The starting design was a 73-residue helical minibinder, modelled against an aldehyde-activating protein from Rhodobacterales with its first two helices forming most of the interface.

Target sequence: MITLTGACLCGAVTFTHAAPEKLVRCNCAACRRYGALWAHGPLDAIRIRADGPLIRYTRADLDGPEDGGLVFVSCATCGVTTHWEPATPQGDAPYMAVNGALGEPDVQAALPLRHFDGAESWTFTD

Starting binder sequence: LNLKELYNEYYKYAKKYGGDKEIIYEDSQELFYAIMFGDDNPEYVKETLKKLLKKLKKRKKKKKKKKKKKKKN

Predicted complex (target, then binder):
Amino acid sequence: MITLTGACLCGAVTFTHAAPEKLVRCNCAACRRYGALWAHGPLDAIRIRADGPLIRYTRADLDGPEDGGLVFVSCATCGVTTHWEPATPQGDAPYMAVNGALGEPDVQAALPLRHFDGAESWTFTD
Amino acid sequence: LNLKELYNEYYKYAKKYGGDKEIIYEDSQELFYAIMFGDDNPEYVKETLKKLLKKLKKRKKKKKKKKKKKKKN
């Protein structure tokens, strides 16, 4: 079992993902601009600690839902995006993702890398 | 239709003909669960979206019938 821990640049925002299975590179407009490697998981597998202010960005993208979408969370001090979470977690298995690009290099290298076509088909390409 | 196109059509109908924001949000979480933890089974996700969309299209037909009946009465 592998644990993925990571932090923003200044250390004020940290995360632990107890059960990551893969890293996902998504090509949609938001994900490519953040440069993120998402490690998805249920809320109960992921712990966030924030010792400073946060920037919360709800997607105002032109092609997606505005009020049912994701909230991207970044450290307000250093600007690094650490995770996304659902705006209103509901149901049996609410999800989030942490930015695995912020993880230790050896843990990052140990996880499978998958490519997701978020821009067009919403399917994995590999 | 691909998954993104099906979801966008579902969302458009759910926003207009859905009854509860909670229902819309729960269905979105089910979609992400199937994509992120399913074994690359886009056909299961497509069938789920088609079922939800069919239900919403029935709600649209009911609203059109009520509107026509009110105008006649």

At the binder's N-terminus, N2, L3 and K4 hydrogen-bonded to the backbone of a target loop, at E120, S121 and A119 respectively. In helix 1, L3, K4 and Y7 gathered around target W122, while Y7 and Y11 rested on target P65. Helix 2 placed Y25 against target G68 and set Y33, I35, M36 and F37 on a largely aromatic surface that included target H40, Y95, F116 and F124. Further along, binder D40 formed a salt bridge with target R114, and binder P42 met target T123. All structures and outcomes described here were computed, and none was measured experimentally.

With N2Q included, the binder was predicted to underperform the starting design, which was the incumbent. Binder N2 had hydrogen-bonded to the backbone of target E120 and lain against S121. Glutamine carries the same amide one methylene further out, which may have spoiled that geometry, but the mutant could not be placed reliably.

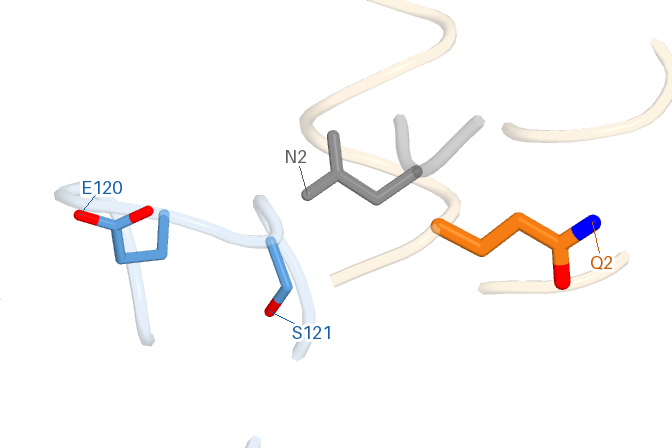
N2Q overlaid on the earlier design's pose, with the old side chain in gray, the new one in orange, and target E120 and S121 in blue. The close-ups each come from a single predicted structure, whose polar contacts are dashed; only those that persist from model to model count as bonds in the text.

The change Y25M kept predicted affinity about the same. In helix 2, the tyrosine had rested on target G68, whereas methionine only grazed P65, G68, G69 and Q90. The ring's contact therefore seemed to contribute little in this design, and the incumbent was retained.

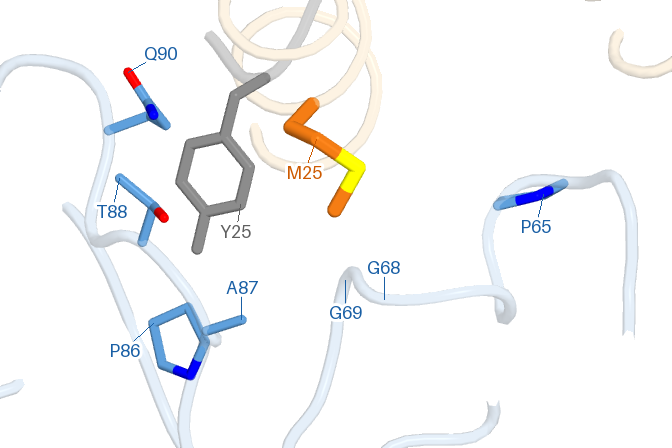
Y25M with target P65, G68, G69 and Q90 among the surrounding residues.

For N2H, the prediction was that binding went down. No dependable pose emerged to show whether histidine could reach the backbone of target E120. Together with the glutamine mutant, this suggested that the short amide of asparagine fitted the site better than larger polar groups.

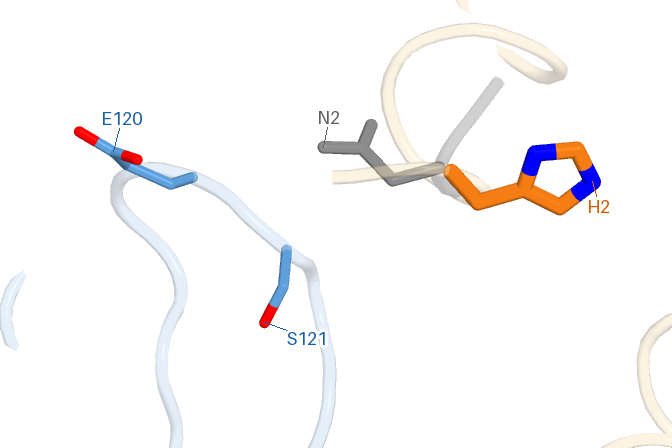
N2H beside target E120 and S121.

K4Y left the design a much weaker binder in the model. At the start of helix 1, lysine had donated a hydrogen bond to the backbone of target A119 and lain along E120 and W122. A rigid, neutral ring was probably a poor substitute for a flexible cation beside an acidic residue, although the mutant's position on the target was uncertain.

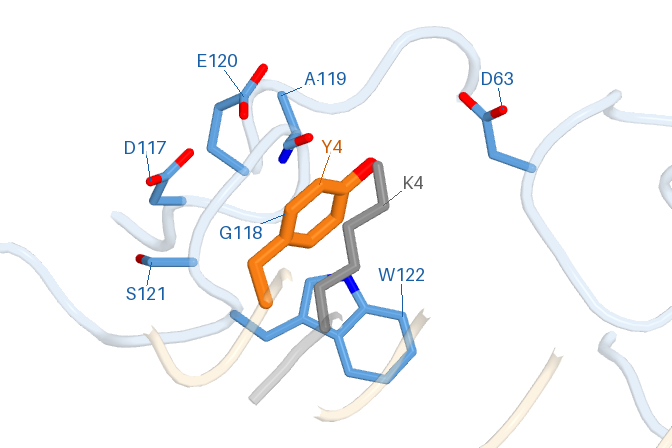
K4Y overlaid on the earlier design's pose, near target A119, E120 and W122.

When it carried Y11W, the binder was expected to fall short of the incumbent. Y11 in helix 1 had sat against target P65, a favorable kind of pairing between an aromatic ring and proline. Tryptophan is also aromatic, so its bulk or missing hydroxyl may have mattered, but there was no trustworthy pose to distinguish these possibilities.

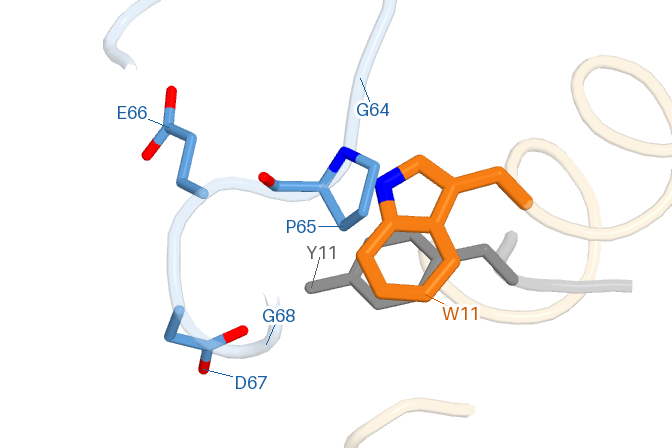
Y11W overlaid on the earlier design's pose, beside target residues G64 to G68.

The effect of Y11R was to lower predicted affinity. Arginine might in principle have paired with the acidic residues around target P65, but the model did not settle on a binding mode. With both a larger ring and a cation faring worse, the site appeared to prefer the shape and chemistry of tyrosine.

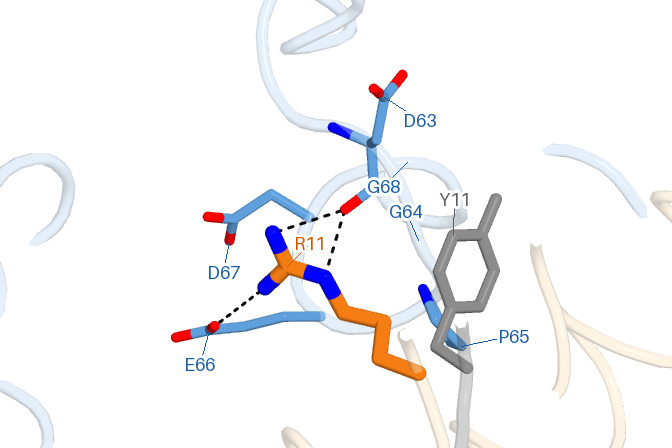
Y11R with target D63, P65, E66 and D67 nearby.

The computed call for Y7L was that binding fell. The tyrosine in helix 1 had spanned target P65 and W122, which belong to separate loops. Leucine is hydrophobic but shorter and lacks a flat face, so it plausibly could not engage both. Its own contacts could not be assigned with confidence.

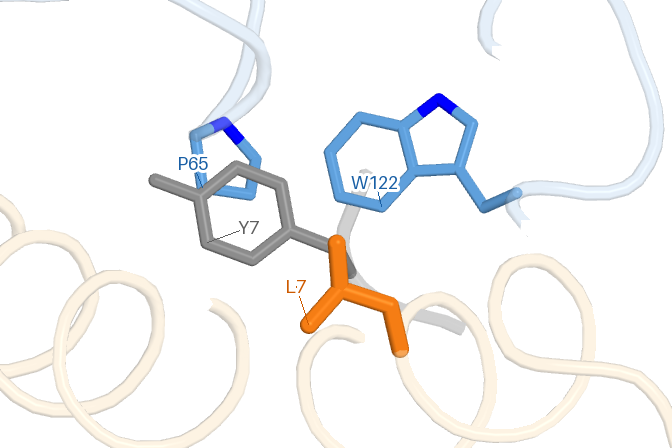
Y7L beside target P65 and W122.

F37D left the design about as good a binder, according to the prediction. Near the end of helix 2, phenylalanine had covered target H40, G41 and Y95, while aspartate merely brushed Y95. The contacts did not explain why losing this packing cost so little. The change was not adopted.

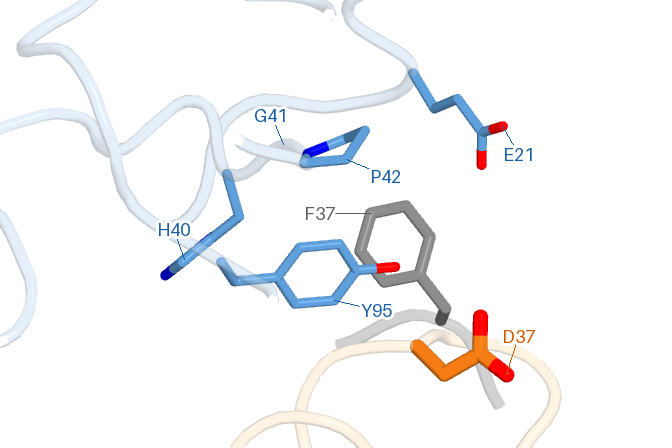
F37D with target H40, G41 and Y95 among its neighbors.

With T48I in place, the design was predicted to outbind the incumbent. Neither threonine nor isoleucine at this helix 3 position made a persistent contact with the target, so the interface offered no direct explanation. Isoleucine is more hydrophobic and generally better suited to a helix, and it may have stabilized the binder's own fold. T48I was carried forward.

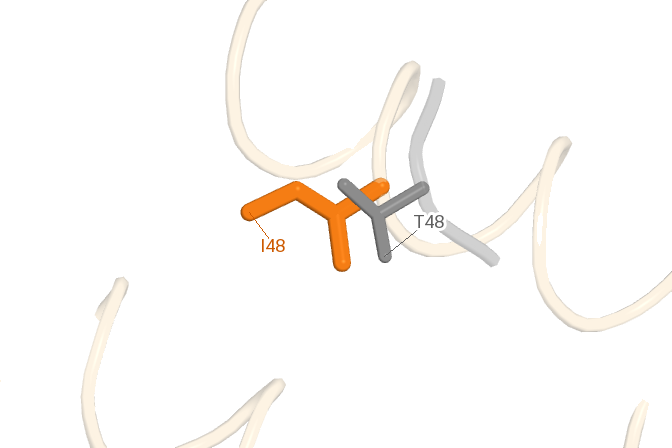
T48I, with no target residue close enough to be drawn.

On the T48I background, K4I reduced modelled affinity. Isoleucine still touched target W122 but gave up the hydrogen bond to A119 and the contact with E120. Binder N2 also left target S121, and binder Q29 lost a hydrogen bond to the backbone of target T88. New packing of binder Y25 on target A87 and binder Q29 on target Y95 apparently did not compensate. As with tyrosine, the loss of a long, positively charged donor was a likely cause.

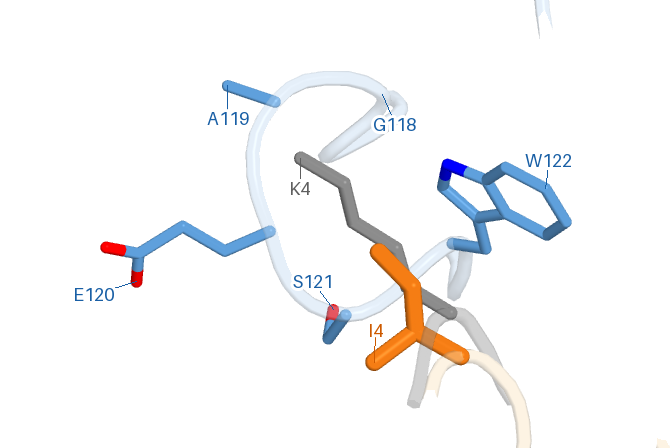
K4I beside target residues G118 to W122.

For Y7M, predicted binding was sharply down, and the mutant had no well-defined pose. Methionine offers more reach than leucine but no ring to lay against target P65 and W122. The two substitutions together suggested that hydrophobicity alone was insufficient at binder position 7.

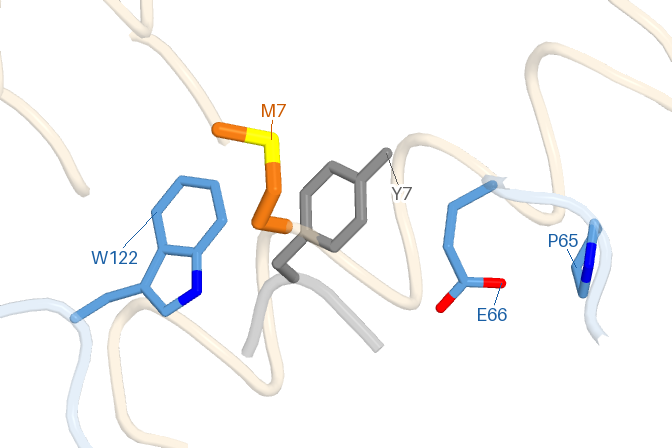
Y7M with target P65, E66 and W122.

Y25R made the design a weaker binder in the calculation. The incumbent's tyrosine lay across target G68 and G69, whereas arginine made only glancing contact with D67 and G69. The hydrogen bond from binder Q29 to target T88 and the contact of binder P42 with target T123 also disappeared. Since methionine had been tolerated earlier, the added charge or these wider shifts seemed more likely causes than removal of the ring alone.

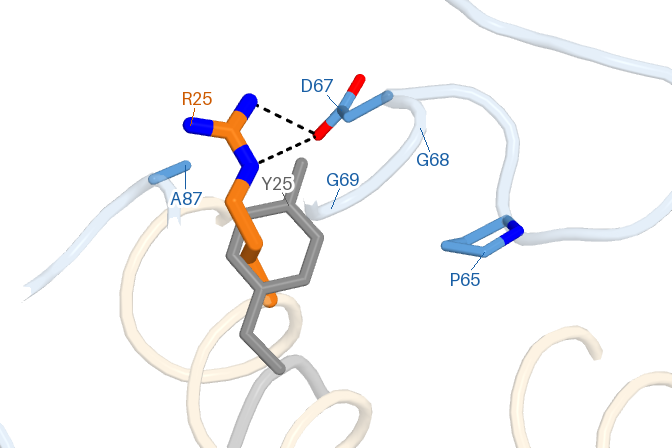
Y25R near target D67, G68 and G69.

With F32M included, the binder was expected to track the incumbent closely. Both side chains at this helix 2 position lay against target W122, suggesting that methionine could supply comparable nonpolar contact. Elsewhere, binder Y25 gained contact with target Q90, and binder Q29 lost its hydrogen bond to target T88. The change was not kept.

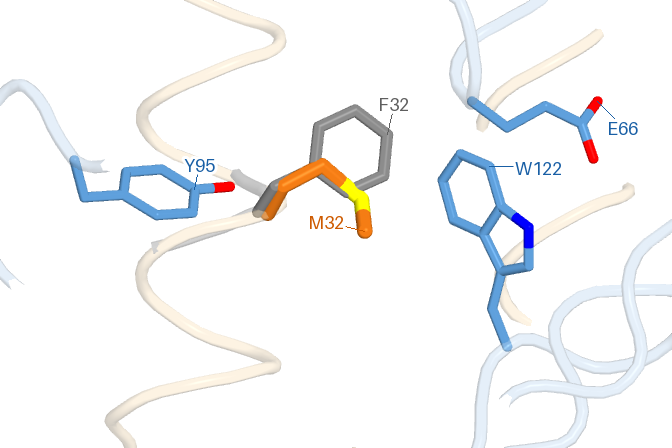
F32M with target E66, Y95 and W122.

K4R left predicted affinity essentially unchanged. Arginine preserved the packing against target E120 and W122, moved the backbone hydrogen bond from A119 to E120, and added a salt bridge with E120. Binder Y25 replaced binder E26 against target Q90, and binder Y7 lost contact with target P65. Set beside the tyrosine and isoleucine mutants, this supported a preference for a long cation at position 4. The incumbent kept its lysine.

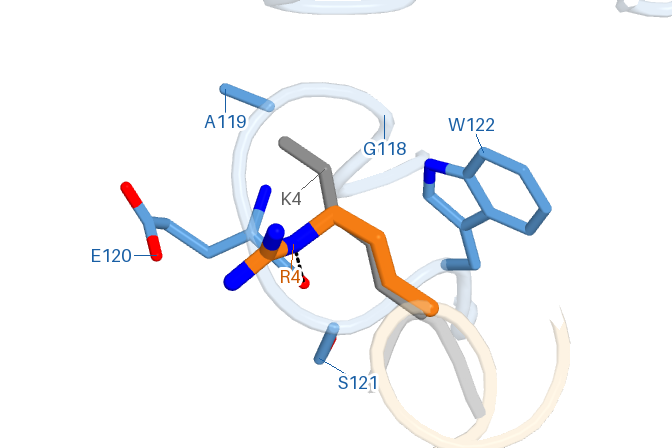
K4R beside target A119, E120, S121 and W122.

The call for S28R was a large rise in predicted binding. Serine in helix 2 had made no lasting contact with the target, but arginine reached both G68 and W122. Its length and planar guanidinium group plausibly filled a space between the two target loops. New polar contacts appeared nearby: binder Y11 hydrogen-bonded to the backbone of target G64, and target D67 gained a salt bridge from binder K21 and a hydrogen bond from binder Y25. Although binder Q29 lost its bond to target T88, the pattern suggested a closer fit along the loop containing D67. S28R joined T48I in the incumbent.

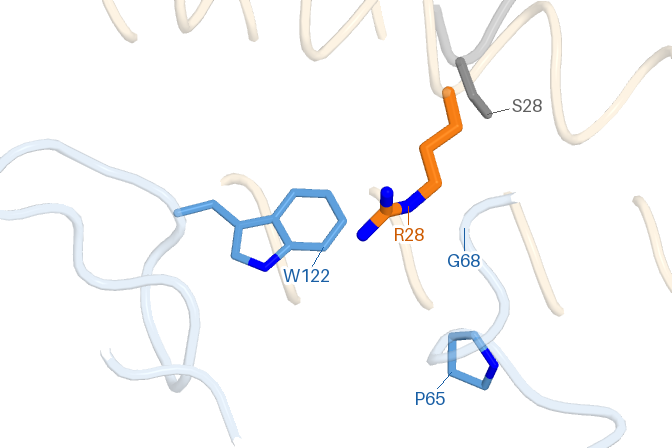
S28R with target P65, G68 and W122.

M36L left this incumbent a far weaker binder by prediction. Methionine in helix 2 had nestled among target H40, F116 and F124. Leucine retained H40, F124 and the main-chain hydrogen bond to target K22, but touched Y95 in place of F116, while binder Q29 lost contact with target Q90. The longer, unbranched methionine probably fitted this aromatic site in a way that leucine could not.

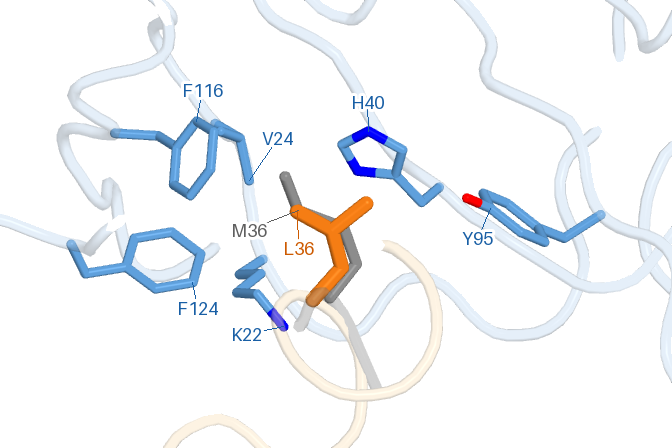
M36L among target K22, V24, H40, Y95, F116 and F124.

When F32M was combined with S28R/T48I, the binder was predicted to perform much like the incumbent. Methionine reproduced the contacts of phenylalanine with target F116 and W122. Binder K4 gained packing and a hydrogen bond between backbones with target S121, without evident benefit. Position 32 thus appeared to accept either large nonpolar side chain, and phenylalanine was retained.

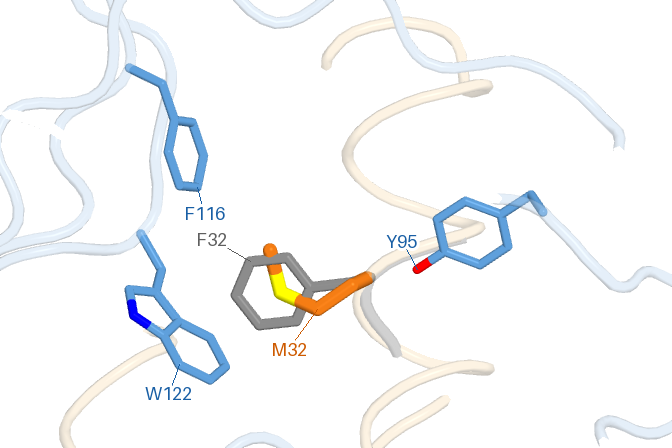
F32M beside target Y95, F116 and W122.

The best design overall was S28R/T48I, which had a confidently modelled interface and was predicted to bind far better than the starting design.

Final binder sequence: LNLKELYNEYYKYAKKYGGDKEIIYEDRQELFYAIMFGDDNPEYVKEILKKLLKKLKKRKKKKKKKKKKKKKN

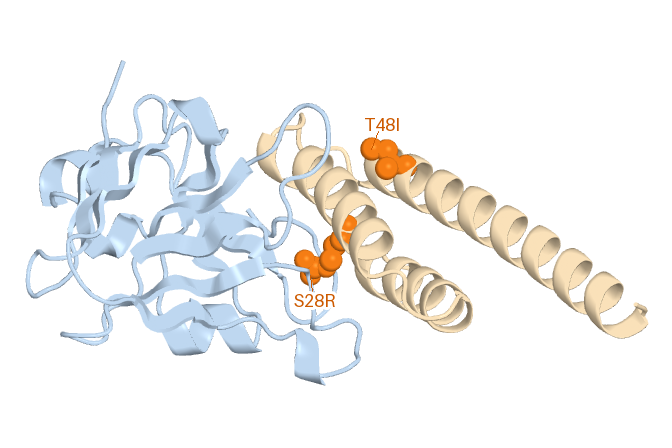
The whole final complex, with the target in pale blue, the binder in pale orange, and the side chains changed by S28R/T48I as orange spheres.

Taken together, the predictions favored a binder that engaged both the target loop around W122 and the loop running through D63 to G69. The preferred binder residues were a short amide at position 2, a long cation (lysine or arginine) at position 4, tyrosines at positions 7 and 11 against target P65, and arginine at position 28 reaching target G68 and W122. In the final model, binder K15 and K21 also paired with target D63 and D67, and binder D40 with target R114, although none of these was tested by substitution. On the target's aromatic surface, the predictions favored methionine at binder position 36, against target H40, F116 and F124. Away from the interface, they favored isoleucine over threonine at position 48.

Some contacting positions were more permissive: methionine at binder position 25 or 32 and aspartate at position 37 were roughly neutral in the backgrounds tested. The changes to avoid, according to the predictions, were larger polar residues at position 2, uncharged bulky residues at position 4, aliphatic residues at position 7, tryptophan or arginine at position 11, arginine at position 25, and branched leucine in place of methionine at position 36.